# Mutations in a minibinder against an alphaproteobacterial lyase

A tryptophan at the start of a short helix, just past a glycine-rich loop, is the most distinctive residue of the site studied here. The target is a lyase from Alphaproteobacteria, possibly a single domain of it, and the binder is an 86-residue minibinder with three helices. All structures and binding effects are computed, and none is measured.

Target sequence: MEEFYEPSSEFLCKVVRGEIPLSGSEFAQQNLQLLIAHMSDSDTSNRDWATLLLAGQDIDTAEVREALLAATRDEDACVRAEALLGLAERDPILALPLVESELERHEVGYGTFQAAHAIASPTLLNGLRRWCGRGGAPWIDDEINDAIAA

Starting binder: PSKEEVEERVEEYKQIFRNIVTIAVQKQYTKDEIKKKNLDKSFEEIKEEKLEEAKEYLEKYINIYLENPDDESEILDYLHNLNTMR

Folding the sequences together gives this model.
Amino acid sequence: MEEFYEPSSEFLCKVVRGEIPLSGSEFAQQNLQLLIAHMSDSDTSNRDWATLLLAGQDIDTAEVREALLAATRDEDACVRAEALLGLAERDPILALPLVESELERHEVGYGTFQAAHAIASPTLLNGLRRWCGRGGAPWIDDEINDAIAA
Amino acid sequence: PSKEEVEERVEEYKQIFRNIVTIAVQKQYTKDEIKKKNLDKSFEEIKEEKLEEAKEYLEKYINIYLENPDDESEILDYLHNLNTMR
């Protein structure tokens, strides 16, 4: 299905396909900055993909952390979840209070449970139990349970 | 709503379900590729597995809709929860 979900930005589509370098040259640095700029796009799908792509990179600079921190305040739950996962993988201590607060929100994305799983702190247990059995799919419920077991 | 309208809505819900699951699989597949995980299965194989895993959930909420077609809230909440949880 070639017409399944892709970001509306052609640049982001190329990053998804691995066609754009994000580190190792001045060209790559410009691409990284353009990726970060997409995290402020008016289109939620572009913000979601940009955050996911940035969070997954093995790049941990102050610029990247600031962009991810800003995305944890996005109005969209999917964007926040991807940002939280990216921060949790870089600095679990920094991410812990942010994930704690997120679990108390009305709406959370799947990546928030991935972030909680990565942090593996017992202080998250009460927040995680709030969501048990409420997933719309088996893999979502499985991630919540895995985070609790961690 | 008529019988034909209800059947058409069910097919629309099935298509929305497939789209949401496809997006979720694509996002996770992309995350796994970025992390250079050794993926034994193709994107299409993973997608079909996830669709099958969630099939019973979809069928449950379609049946709830069919019992009271004037109330779409349960099926719409389910489809929303495939993307985000509330």

That tryptophan is target W139, which lies against binder helices 1 and 2. Helix 1 also crosses target W49 and L52, while helix 3 meets the target loops around E107 and G135. Each trial mutates the parent sequence, meaning the best binder so far.

Trial 1. K31Y, in helix 1, replaces a lysine that packs on target L52, pairs with E82 and hydrogen-bonds to Q114. The predicted binding call is no change, and the parent stays. The tyrosine lies against target L52, A55, G56 and L85 and hydrogen-bonds to E89. Broader packing may offset the lost salt bridge.

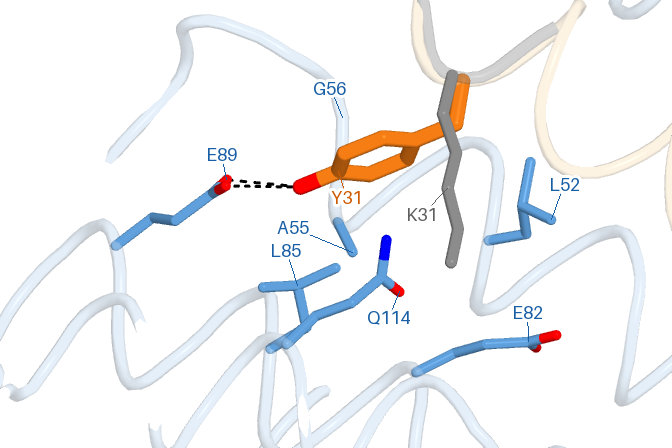
K31Y near target L52, E82, E89 and Q114, with the old side chain gray, the new one orange and target residues blue. The close-ups each come from a single predicted structure, whose polar contacts are dashed; the discussion ignores those that don't recur across predictions.

Trial 2. K35L removes a helix 1 lysine that bonds to target E89 and the G56 backbone, while A54K replaces a helix 2 alanine resting on target W139. The variant is predicted to bind far worse than the parent sequence and is dropped. The model cannot place it reliably on the target. Lost polar bonds or crowding at W139 could each be responsible.

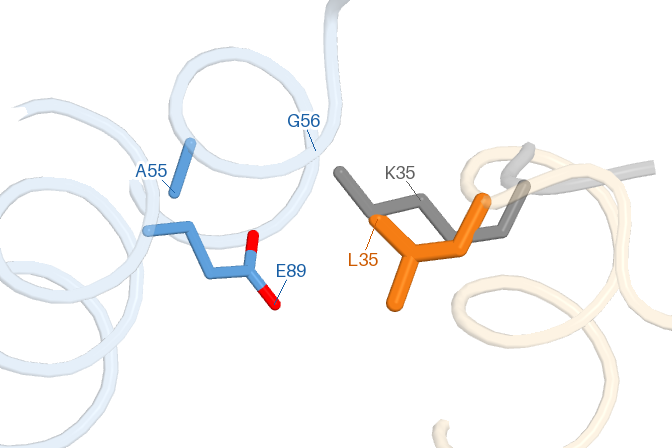
K35L, laid onto the parent's pose, near target A55, G56 and E89.

Trial 3. T30G removes a helix 1 side chain that packs on target W49. The computed result is a loss relative to the parent, which is retained. Glycine makes no lasting contact, and binder K27 also leaves W49, although new polar bonds form elsewhere. Uncovering the tryptophan and loosening the helix are plausible costs.

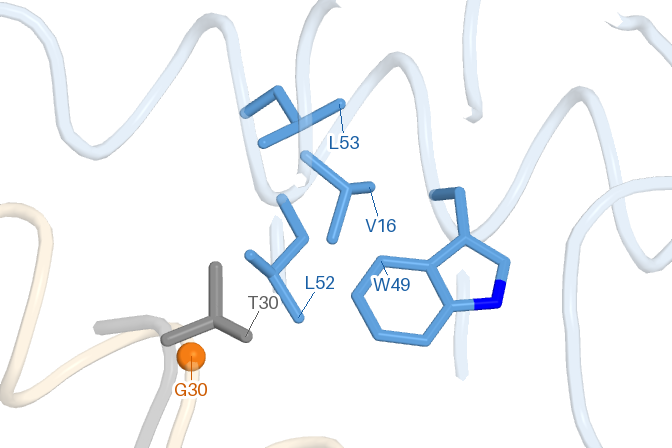
T30G near target W49, L52 and L53.

Trial 4. N19Q and T22V alter helix 1, where the asparagine grazes target M1 and the threonine packs on target F4. The predicted call is a gain, and both mutations enter the parent sequence. Q19 has no persistent contact, while V22 packs on target E3. Binder R18 and K27 gain salt bridges to target E3 and E82, respectively, and helix 3 loses some contacts. Better seating against the target's N-terminus may explain the gain, but neither mutation can be credited alone.

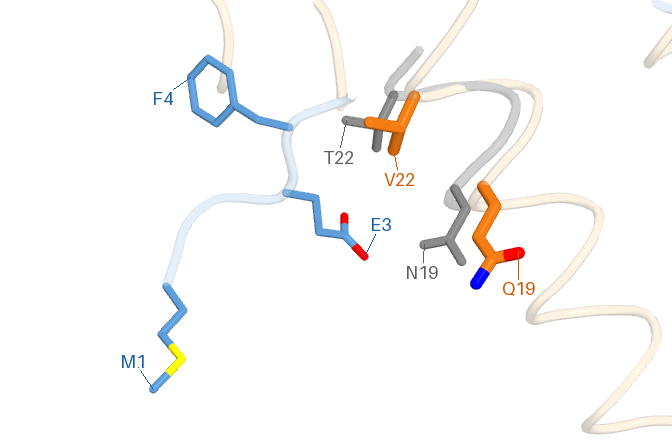
T22V and N19Q near target M1, E3 and F4.

Trial 5. I34M changes a helix 1 residue packed on target L53 and G56. The variant is expected to bind about as well as the parent and is not adopted. Methionine covers the same residues, suggesting that this patch accepts either nonpolar shape.

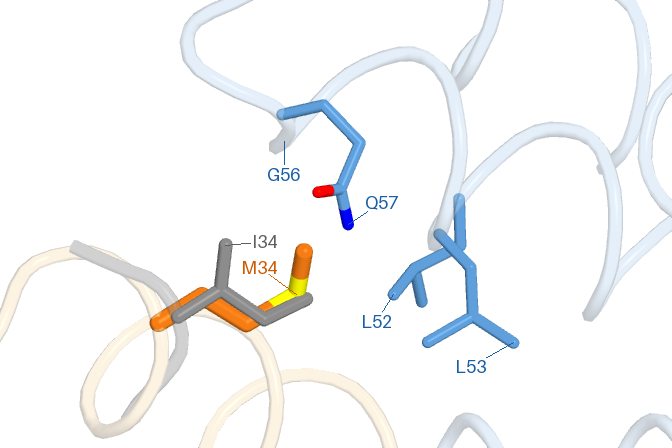
I34M near target L53 and G56.

Trial 6. E44N neutralizes a helix 2 glutamate close to the like charge of target E2. The computed result is parity, so the parent stands. The asparagine has no stable partner, and any repulsion it relieves is probably minor.

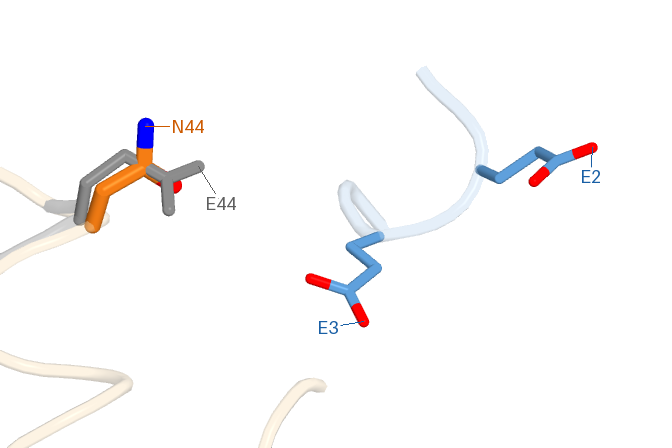
E44N near target E2 and E3.

Trial 7. K35L again removes the helix 1 bonds to target G56 and E89, now alongside H80L in helix 3, where histidine hydrogen-bonds to target E107. The predicted call is a loss, and both are discarded. L35 only brushes G56, and L80 finds no consistent contact. Leucine apparently offers little in place of polar bonds to these glutamates, though the cost cannot be divided between the mutations.

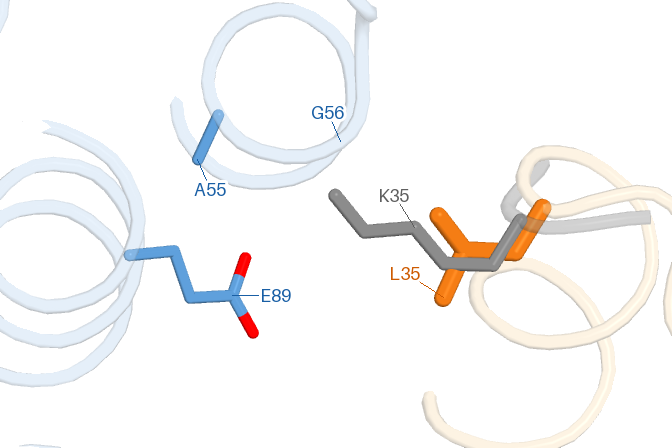
K35L near target A55, G56 and E89.

Trial 8. M85Q, at the end of helix 3, replaces a methionine that packs on target F113, W131, G135 and I140 and bonds backbone to backbone with Y110. The variant is predicted to be a better binder and becomes the parent sequence. Glutamine gives up target F113 and W131, keeps the other contacts and adds hydrogen bonds to the R134 and G136 backbone. Satisfying the loop's backbone seems to be worth more than aromatic packing.

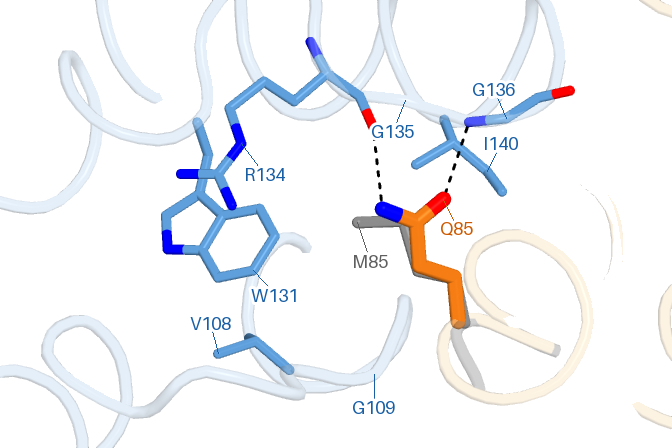
M85Q near target W131, R134, G135, G136 and I140.

Trial 9. K31R replaces the helix 1 lysine touching target L52, E82 and Q114, and Q85R replaces the helix 3 glutamine bonded to the target backbone. The modelled result is a loss, leaving the parent unchanged. R31 keeps target L52 and E82 but not Q114. R85 packs on target W131, G135 and I140 without the backbone bonds, and binder N81 loses its bond to target R134. The missing hydrogen bonds are a likely cause, with neither mutation isolated.

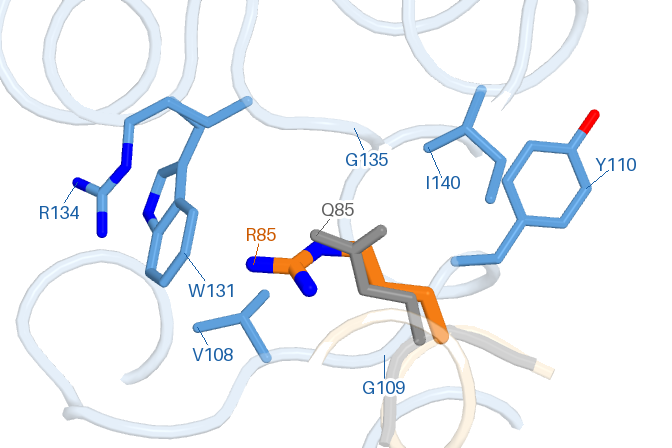
Q85R near target Y110, W131, R134, G135 and I140.

Trial 10. Q85F puts an aromatic ring in place of the glutamine that bonds to target R134 and G136. The predicted call is a large loss, and Q85 stays. Phenylalanine packs widely, including on target V108, F113 and W131, and retains the Y110 backbone bond. Its ring cannot supply the bonds to the glycine-rich loop and may be too bulky for the space.

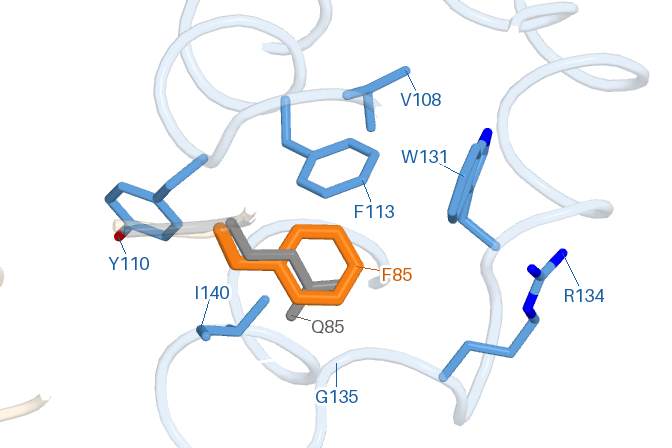
Q85F near target V108, F113, W131 and I140.

Trial 11. Q26S shortens a helix 1 residue that packs on target F4, Y5 and W49 and hydrogen-bonds to the Y5 backbone. The variant is expected to bind better than the parent and replaces it. Serine preserves these contacts, while binder Y29 gains packing on target F4 and binder K27 on target E82. The smaller side chain may let the helix settle closer.

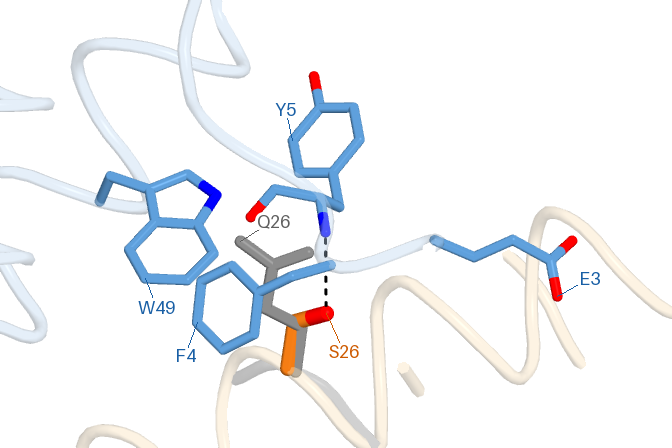
Q26S near target F4, Y5 and W49.

Trial 12. L82F enlarges a helix 3 residue resting on target G136. The computed result is parity, and the leucine is kept. The ring additionally reaches target A137, W139 and I140, but the contacts do not explain why this brings no benefit.

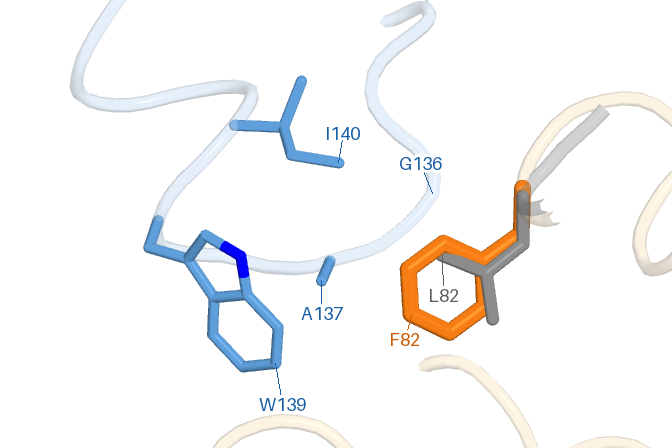
L82F near target G136, A137, W139 and I140.

Trial 13. E44P replaces the helix 2 glutamate, which only skims target M1, E2 and E3. The predicted call is a large loss, and the mutation is rejected. No dependable bound arrangement emerges. Since asparagine is tolerated here, the likely cause is proline distorting the helix, rather than the missing charge.

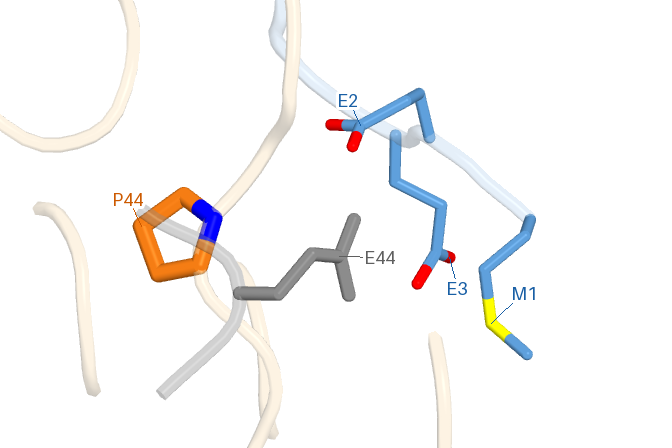
E44P, laid onto the parent's pose, near target M1, E2 and E3.

Trial 14. A54L enlarges the helix 2 alanine against target W139. The variant is predicted to bind worse than the parent and is set aside. Leucine touches target A137, P138 and W139, but binder V21 loses W139 and binder Y57 loses its hydrogen bond to target D141. Bulk here probably displaces neighboring contacts, which would also fit the A54K variant.

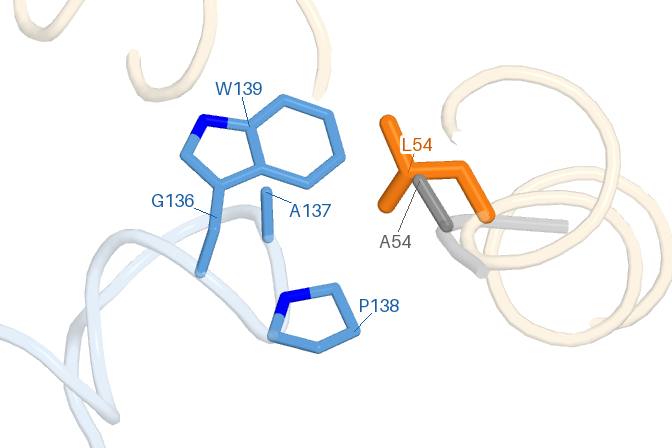
A54L near target A137, P138 and W139.

Trial 15. Q85N shortens by one methylene the helix 3 side chain bonded to target R134 and G136. The computed result is a large loss, so glutamine remains. Asparagine keeps the target Y110 backbone bond, but bonds to G135 in place of R134 and G136 and no longer packs on I140. The amide appears to need glutamine's reach.

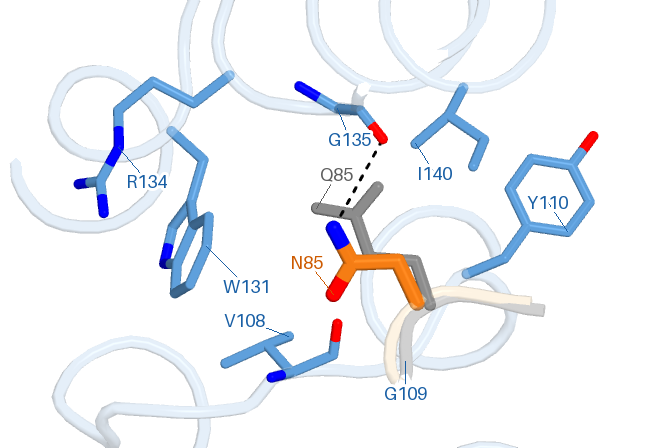
Q85N near target Y110, R134, G135 and I140.

Trial 16. V22H replaces the helix 1 valine packed on target E3. The predicted call is a loss, and the valine is retained. Histidine packs on target F4 and Y5 and bonds to the Y5 backbone, while binder R18 loses its salt bridge to target E3. The larger ring may shift the target's N-terminus away from that arginine.

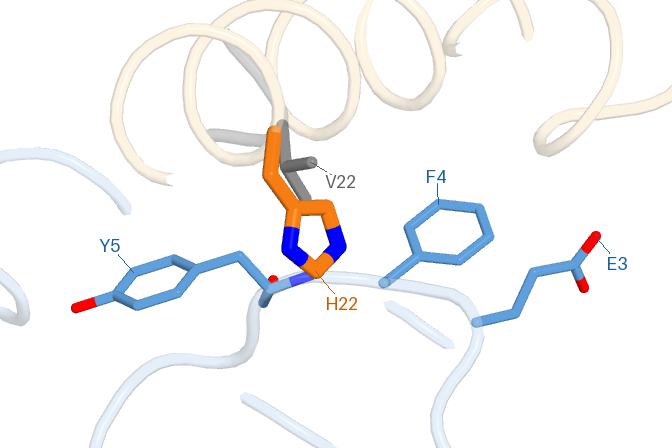
V22H near target E3, F4 and Y5.

The best design carries N19Q, T22V, Q26S and M85Q. It is predicted to bind far better than the starting binder, with a confidently modelled interface.

Final binder: PSKEEVEERVEEYKQIFRQIVVIAVSKQYTKDEIKKKNLDKSFEEIKEEKLEEAKEYLEKYINIYLENPDDESEILDYLHNLNTQR

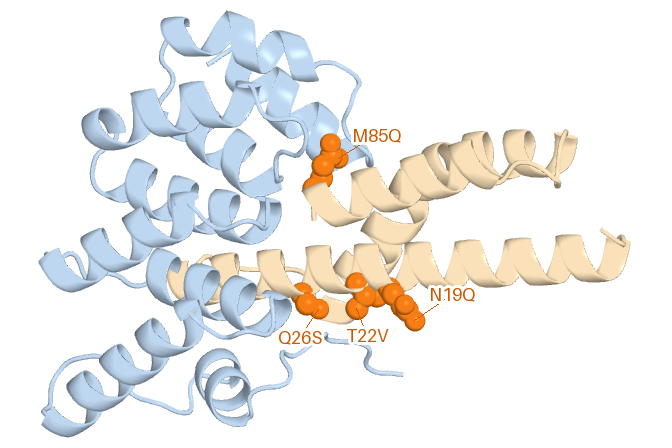
The final complex, with the target pale blue, the binder pale orange and side chains that differ from the start as orange spheres.

Against this target, the predictions favor glutamine at binder position 85, long enough to pack on target I140 and polar enough to bond to the R134 and G136 backbone. Near the target's N-terminus they favor compact side chains, serine at 26 and valine at 22, with binder R18 paired to target E3. Binder T30 should cover target W49, and a small residue at 54 should leave room for target W139.

Binder K27, K31, K35 and H80 supply polar partners for target D48, E82, E89 and E107, although tyrosine serves about as well at 31. Positions 34 and 82 each accept another nonpolar side chain without predicted gain. The predictions argue against glycine at 30, proline at 44, histidine at 22, bulk at 54, paired leucines at 35 and 80, and an aromatic ring or shorter amide at 85.